Our target is the regulatory subunit of cyclin-dependent kinases from a fungus, a small protein that partners the kinases driving the cell cycle. The site we are looking at is a face of its β-sheet and the adjoining loops, where tyrosines and histidines lie among aliphatic and charged side chains.

Here is the target's sequence: MSYSQPRPRELTPQEKERIFSFREKYYYSPRYSDDHYEYRHVALPRELLKLIPSDYFTENGTFKILTEEEWRGQLGITQSLGWAHYDCHAPEPHILLFRRAKN

And here is our starting design, a minibinder of 89 residues: GITITIDEKNARATVKSDDKEEAEKLKDILETMMSTATRSVVRGVSTYAKRLPDGSEMKVSFKLNKNNKVIRLLIYVDGKFIFPHANSQ

A model of the two together, with the target as the first chain:
């Protein structure tokens, strides 16, 4: 996976504290699959998007494709290993789409 | 697995599944929403949205490949997920 540049900055401790206070409102979908991938999406509270630095987003207002350090380390999304953020859900930019190869 | 093909122009869906009852329900939801709900499109993703009698909002969003096969389908009620589907091909 080749990530766009430049990468978004790390959150300050104060930003992280505020953003992490929303973690109990994160929605984690059940997993679903096709022949090649397992999928899951995570919906962040819409009000959280205003608190996340703008360099996490494209000009269209959707998330950049984030690295694991960014979505796990900075945004506090917690799930098992191997998940990759692979796309946005364009009508609802607060939804991050994840997938993991089935082998 | 489930295979879904959508003819958006005619508000028709074909759902192939081992679970026939599930297929009929999903087909009915898709065709009803395409026929009765407000449509919008954002970067190739169609969304059909309708206010339900209890005040909640139902949304059906899908992305199709060039052969009208559904590669992603999400159905929500007030942001709560009801049905996910993806097909990478």

The binder meets this site with its own strands and loops. Keep in mind that every structure and every effect on binding here comes from a computational prediction, and none is measured.

We begin with F81→M in the binder's seventh strand, and computed binding goes down sharply. The phenylalanine rests against the target's Y27, S29, P30 and H41, whereas the methionine variant cannot be placed reliably. Methionine is hydrophobic too, so the flat, rigid ring may be what matters.

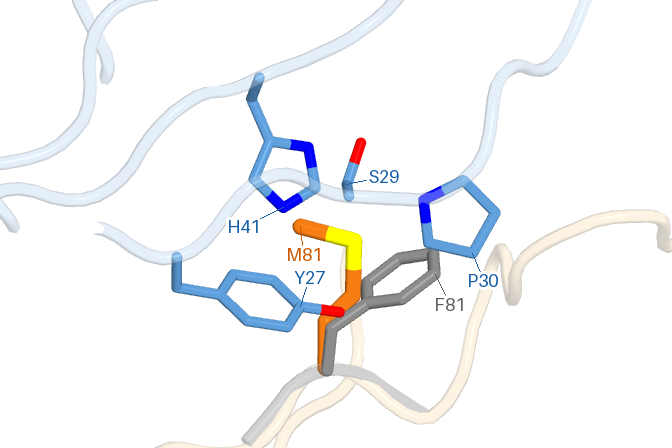
F81→M beside target Y27, S29, P30 and H41, with the old side chain in gray, the new one in orange and target residues in blue. Each close-up shows one of several predicted models, with close polar atoms joined by dashes; the text follows the consensus of the predictions, so the two can differ.

Back on the starting design, R72→Y in the sixth strand is predicted to bind more weakly. Both side chains touch the target's L97, but only arginine forms a salt bridge with its D87, and the binder sits differently after the substitution. That charge pair probably helps set its orientation.

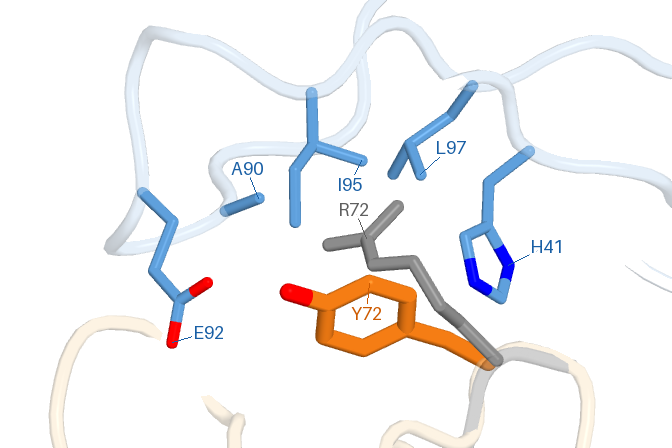
R72→Y with target H41, A90, E92, I95 and L97.

The next step, P84→R in the seventh strand, is expected to reduce affinity greatly. Proline lies against the target's Y32; with arginine, no convincing complex emerges. A long, charged side chain may be hard to accommodate there.

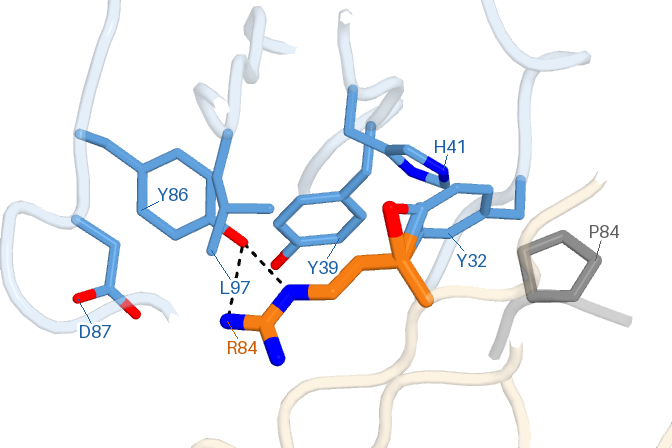
P84→R among target residues including Y32, Y39 and H41.

L74→R, in the sixth strand, is computed to be highly unfavorable. Leucine leans on the target's H89, and the arginine variant has no dependable placement. One plausible reason is the cost of burying a charge between the two sheets.

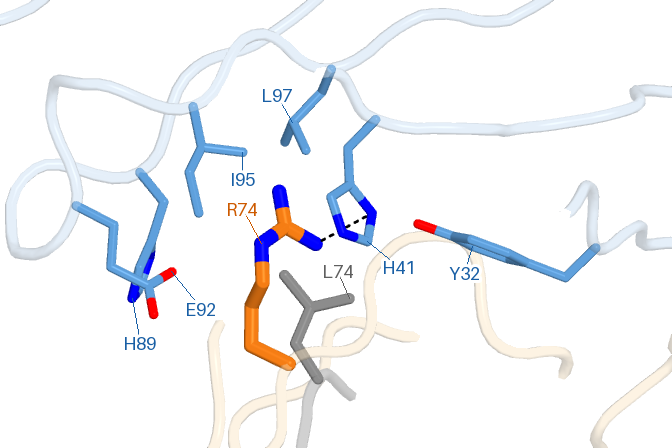
L74→R with target H41, H89, E92, I95 and L97.

With P84→S, the binder is predicted to bind more tightly. Serine keeps the contact with the target's Y32. Elsewhere, binder S88 gains a backbone hydrogen bond to target Y39, and binder K59 no longer sits near the like charge of target R46. Proline constrains a strand and lacks a backbone NH, so replacing it may let this segment settle. We carry S84 forward in the best design so far.

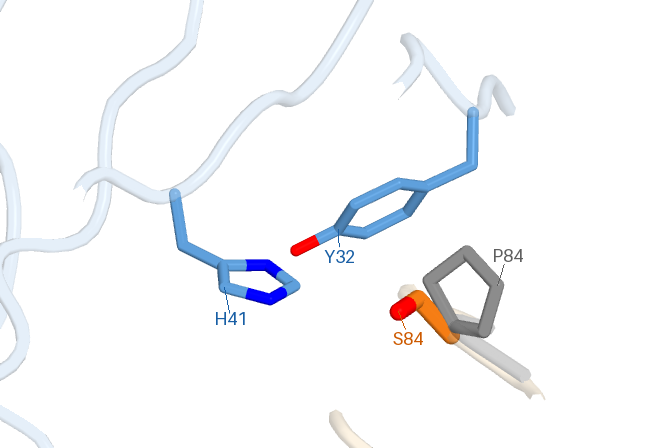
P84→S next to target Y32 and H41.

Now we move to a binder loop, where R43→N is predicted to bind worse. Arginine reaches both N60 and A90 of the target, while asparagine touches only A90. The longer reach seems useful, and R43 stays.

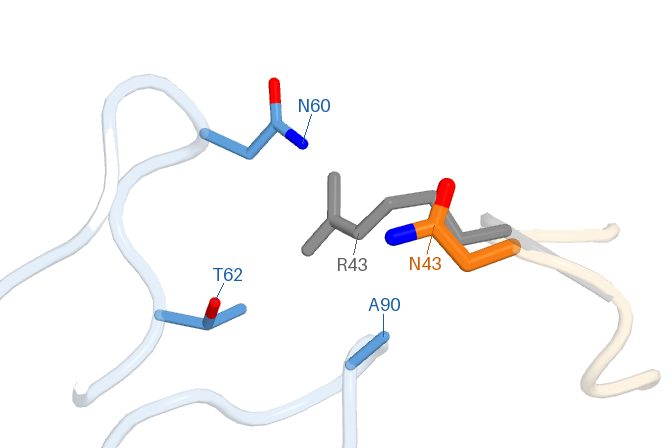
R43→N near target N60, T62 and A90.

What about S84→Y? Computed binding falls a long way. Serine touches the target's Y32, and tyrosine adds its P30 and H41, so the contacts alone don't explain the drop. Perhaps the ring crowds the interface; touching more of the target need not mean fitting it better.

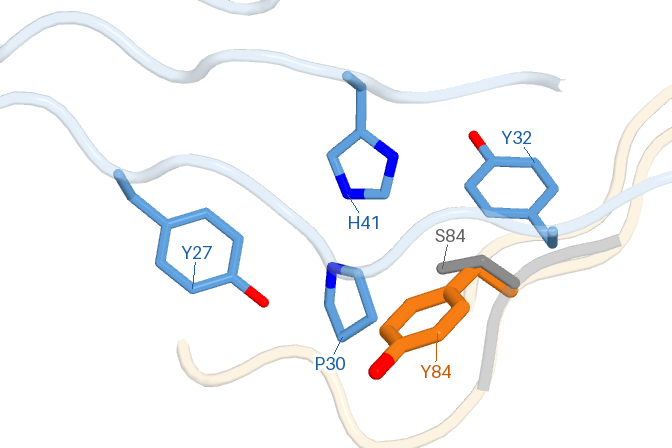
S84→Y with target Y27, P30, Y32 and H41.

Further along that strand, A86→L is predicted to bind far more weakly. Alanine's methyl group nestles against the target's Y32 and Y39, and with leucine the binding arrangement becomes uncertain. There may be little room beside those rings.

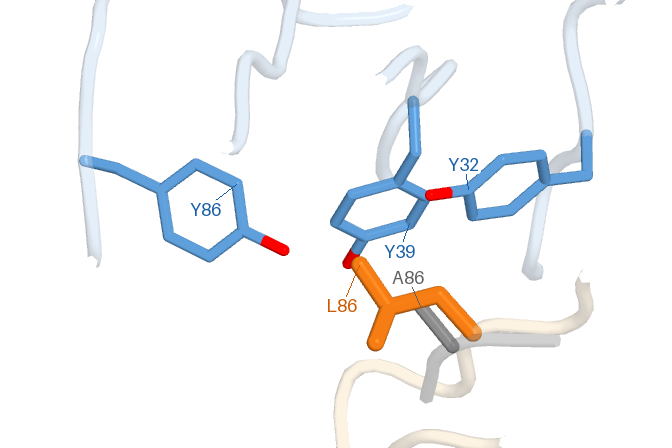
A86→L beside target Y32, Y39 and Y86.

A86→S is also expected to reduce affinity steeply, and again the binder has no trustworthy position. Serine is hardly larger than alanine, so bulk cannot be the whole story. Together, these steps suggest that the target's tyrosines favor a neighbor that is both small and nonpolar.

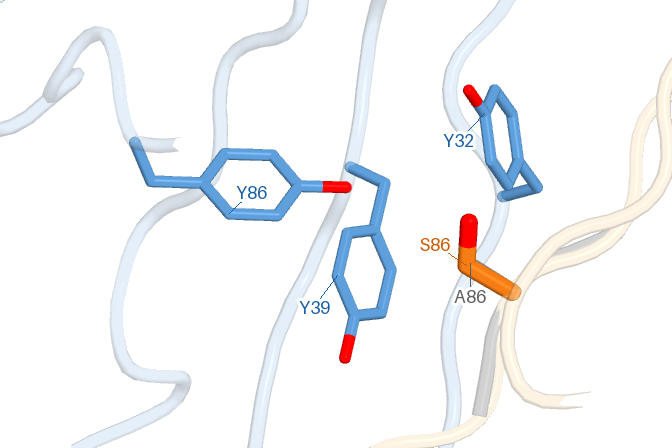
A86→S beside target Y32, Y39 and Y86.

Next comes S84→E, which is computed to be strongly unfavorable. Serine sits on the target's Y32, but the glutamate complex is too uncertain to read. Arginine, tyrosine and glutamate differ in charge, yet all are larger than serine and proline, which points to a size limit.

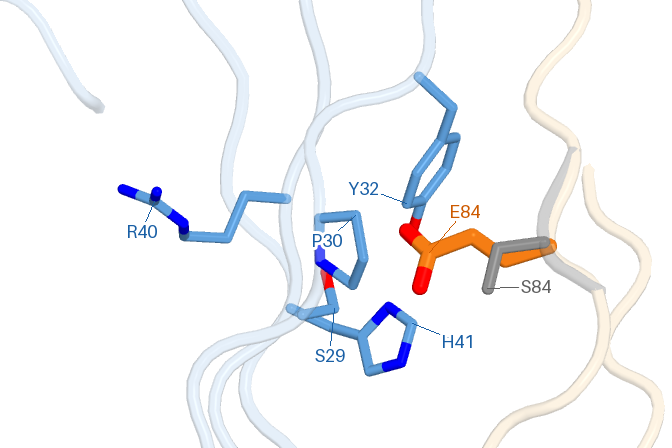
S84→E with target S29, P30, Y32, R40 and H41.

In the sixth strand, Y76→T is predicted to bind much worse. In the best design so far, this tyrosine hydrogen-bonds to the target's H89 and E92 and lies against the latter. The threonine variant yields no reliable complex, possibly because its short, branched side chain cannot reach those partners.

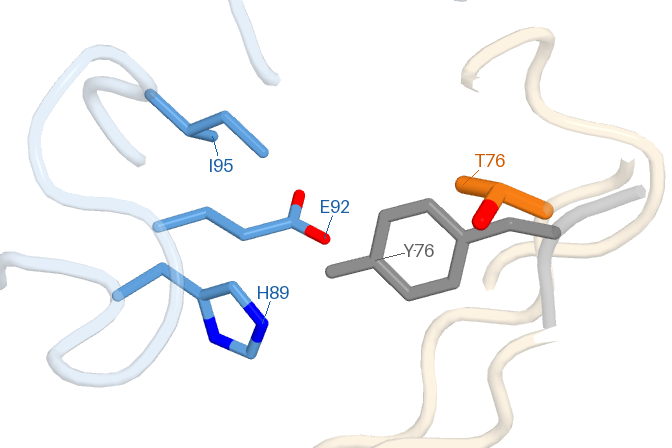
Y76→T near target H89, E92 and I95.

With F81→Y, computed binding goes down. Phenylalanine by now contacts the target's Y27, H41 and I95; tyrosine keeps these and adds a hydrogen bond to target E92. However, binder K59 is again close to target R46. That repulsion, or the cost of stripping water from the hydroxyl, may outweigh the new bond.

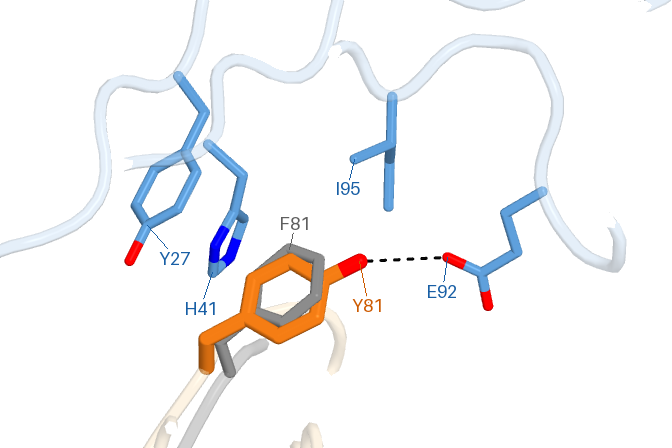
F81→Y with target Y27, H41, E92 and I95.

Y76→K is expected to enhance affinity. Tyrosine's hydrogen bonds give way to a salt bridge with the target's E92, and binder R72 picks up a hydrogen bond to target H89. Lysine offers a complementary charge and the reach that threonine lacks, which likely explains their different outcomes. K76 joins S84 in the best design so far.

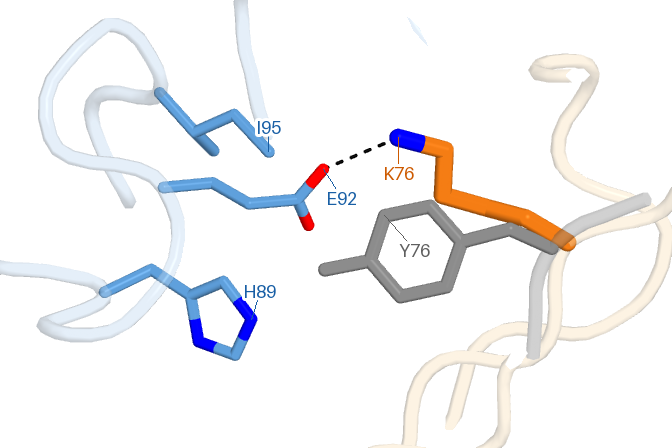
Y76→K near target H89, E92 and I95.

On that background, F81→N is predicted to bind much more weakly. The ring that meets the target's Y27, H41 and I95 is gone, and the binder's placement is left in doubt. A small polar amide is presumably a poor match for this largely nonpolar patch.

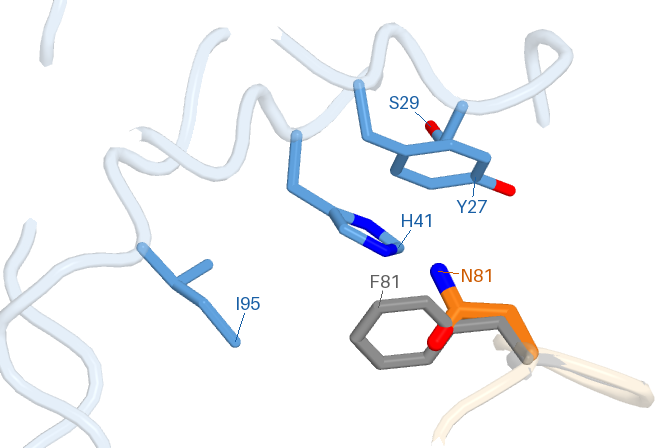
F81→N with target Y27, S29, H41 and I95.

With L74→F, computed binding goes up substantially. Leucine touches only the target's H89, whereas phenylalanine spans its H41, H89 and L97. The broader ring appears to fill the space between the sheets, more than making up for the loss of binder R72's hydrogen bond to target H89. We keep F74.

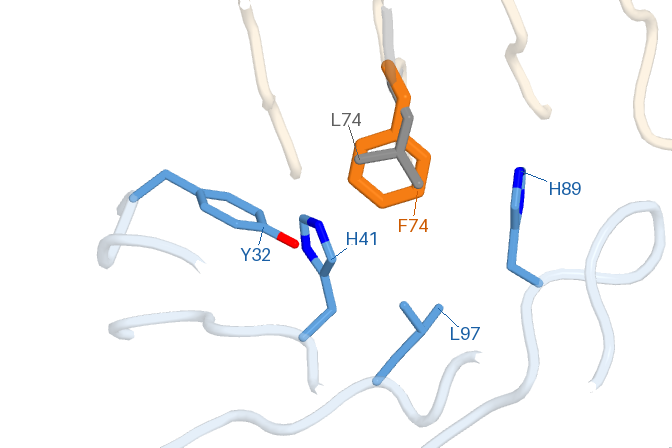
L74→F among target Y32, H41, H89 and L97.

K63→R, in the fifth strand, leaves predicted binding essentially unchanged. Neither side chain makes a lasting contact with the target, and the charge is the same, so the interface probably feels little difference. We stay with K63.

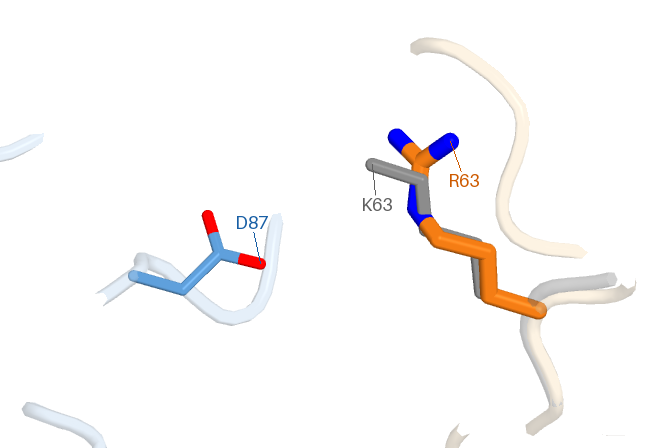
K63→R with target D87.

The best design overall therefore carries L74→F/Y76→K/P84→S. It is predicted to bind far more tightly than the starting design, with a confidently modelled interface.

Here is its sequence: GITITIDEKNARATVKSDDKEEAEKLKDILETMMSTATRSVVRGVSTYAKRLPDGSEMKVSFKLNKNNKVIRLFIKVDGKFIFSHANSQ

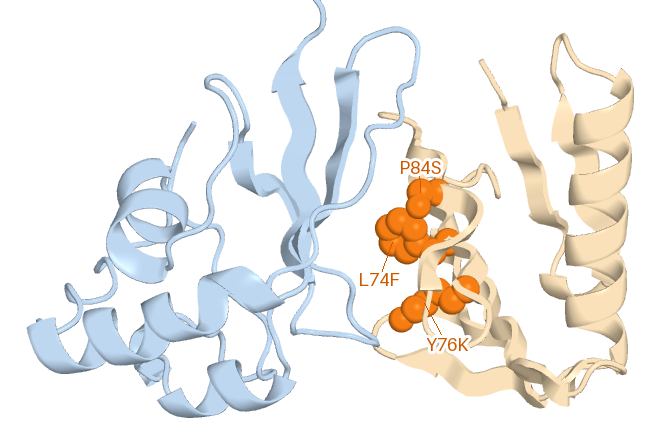
The whole final complex, with the target in pale blue, the binder in pale orange and the side chains of L74→F/Y76→K/P84→S as orange spheres.

So what does this target want from a binder? At the center, the predictions favor phenylalanines at binder positions 74 and 81, the first against target H41, H89 and L97, the second against target Y27, H41 and I95. Beside them, they favor long, positive side chains, with binder R72 paired to target D87 and binder K76 to target E92.

Over the target's Y32 and Y39, the preference is for small residues: serine at binder position 84 and alanine at 86. At the edges, binder R43 reaches target N60 and A90. Binder V42 and V45 rest on target P91, and binder S88 hydrogen-bonds to target D34 and Y39, although no substitution tests these three positions.

As for what to avoid in the binder, the predictions argue against bulk at 84 or 86, a hydroxyl at 86, arginine at 74, short side chains at 43 or 76, and giving up the charge at 72. At 81, even the closely related tyrosine is computed to be less favorable than the plain phenyl ring.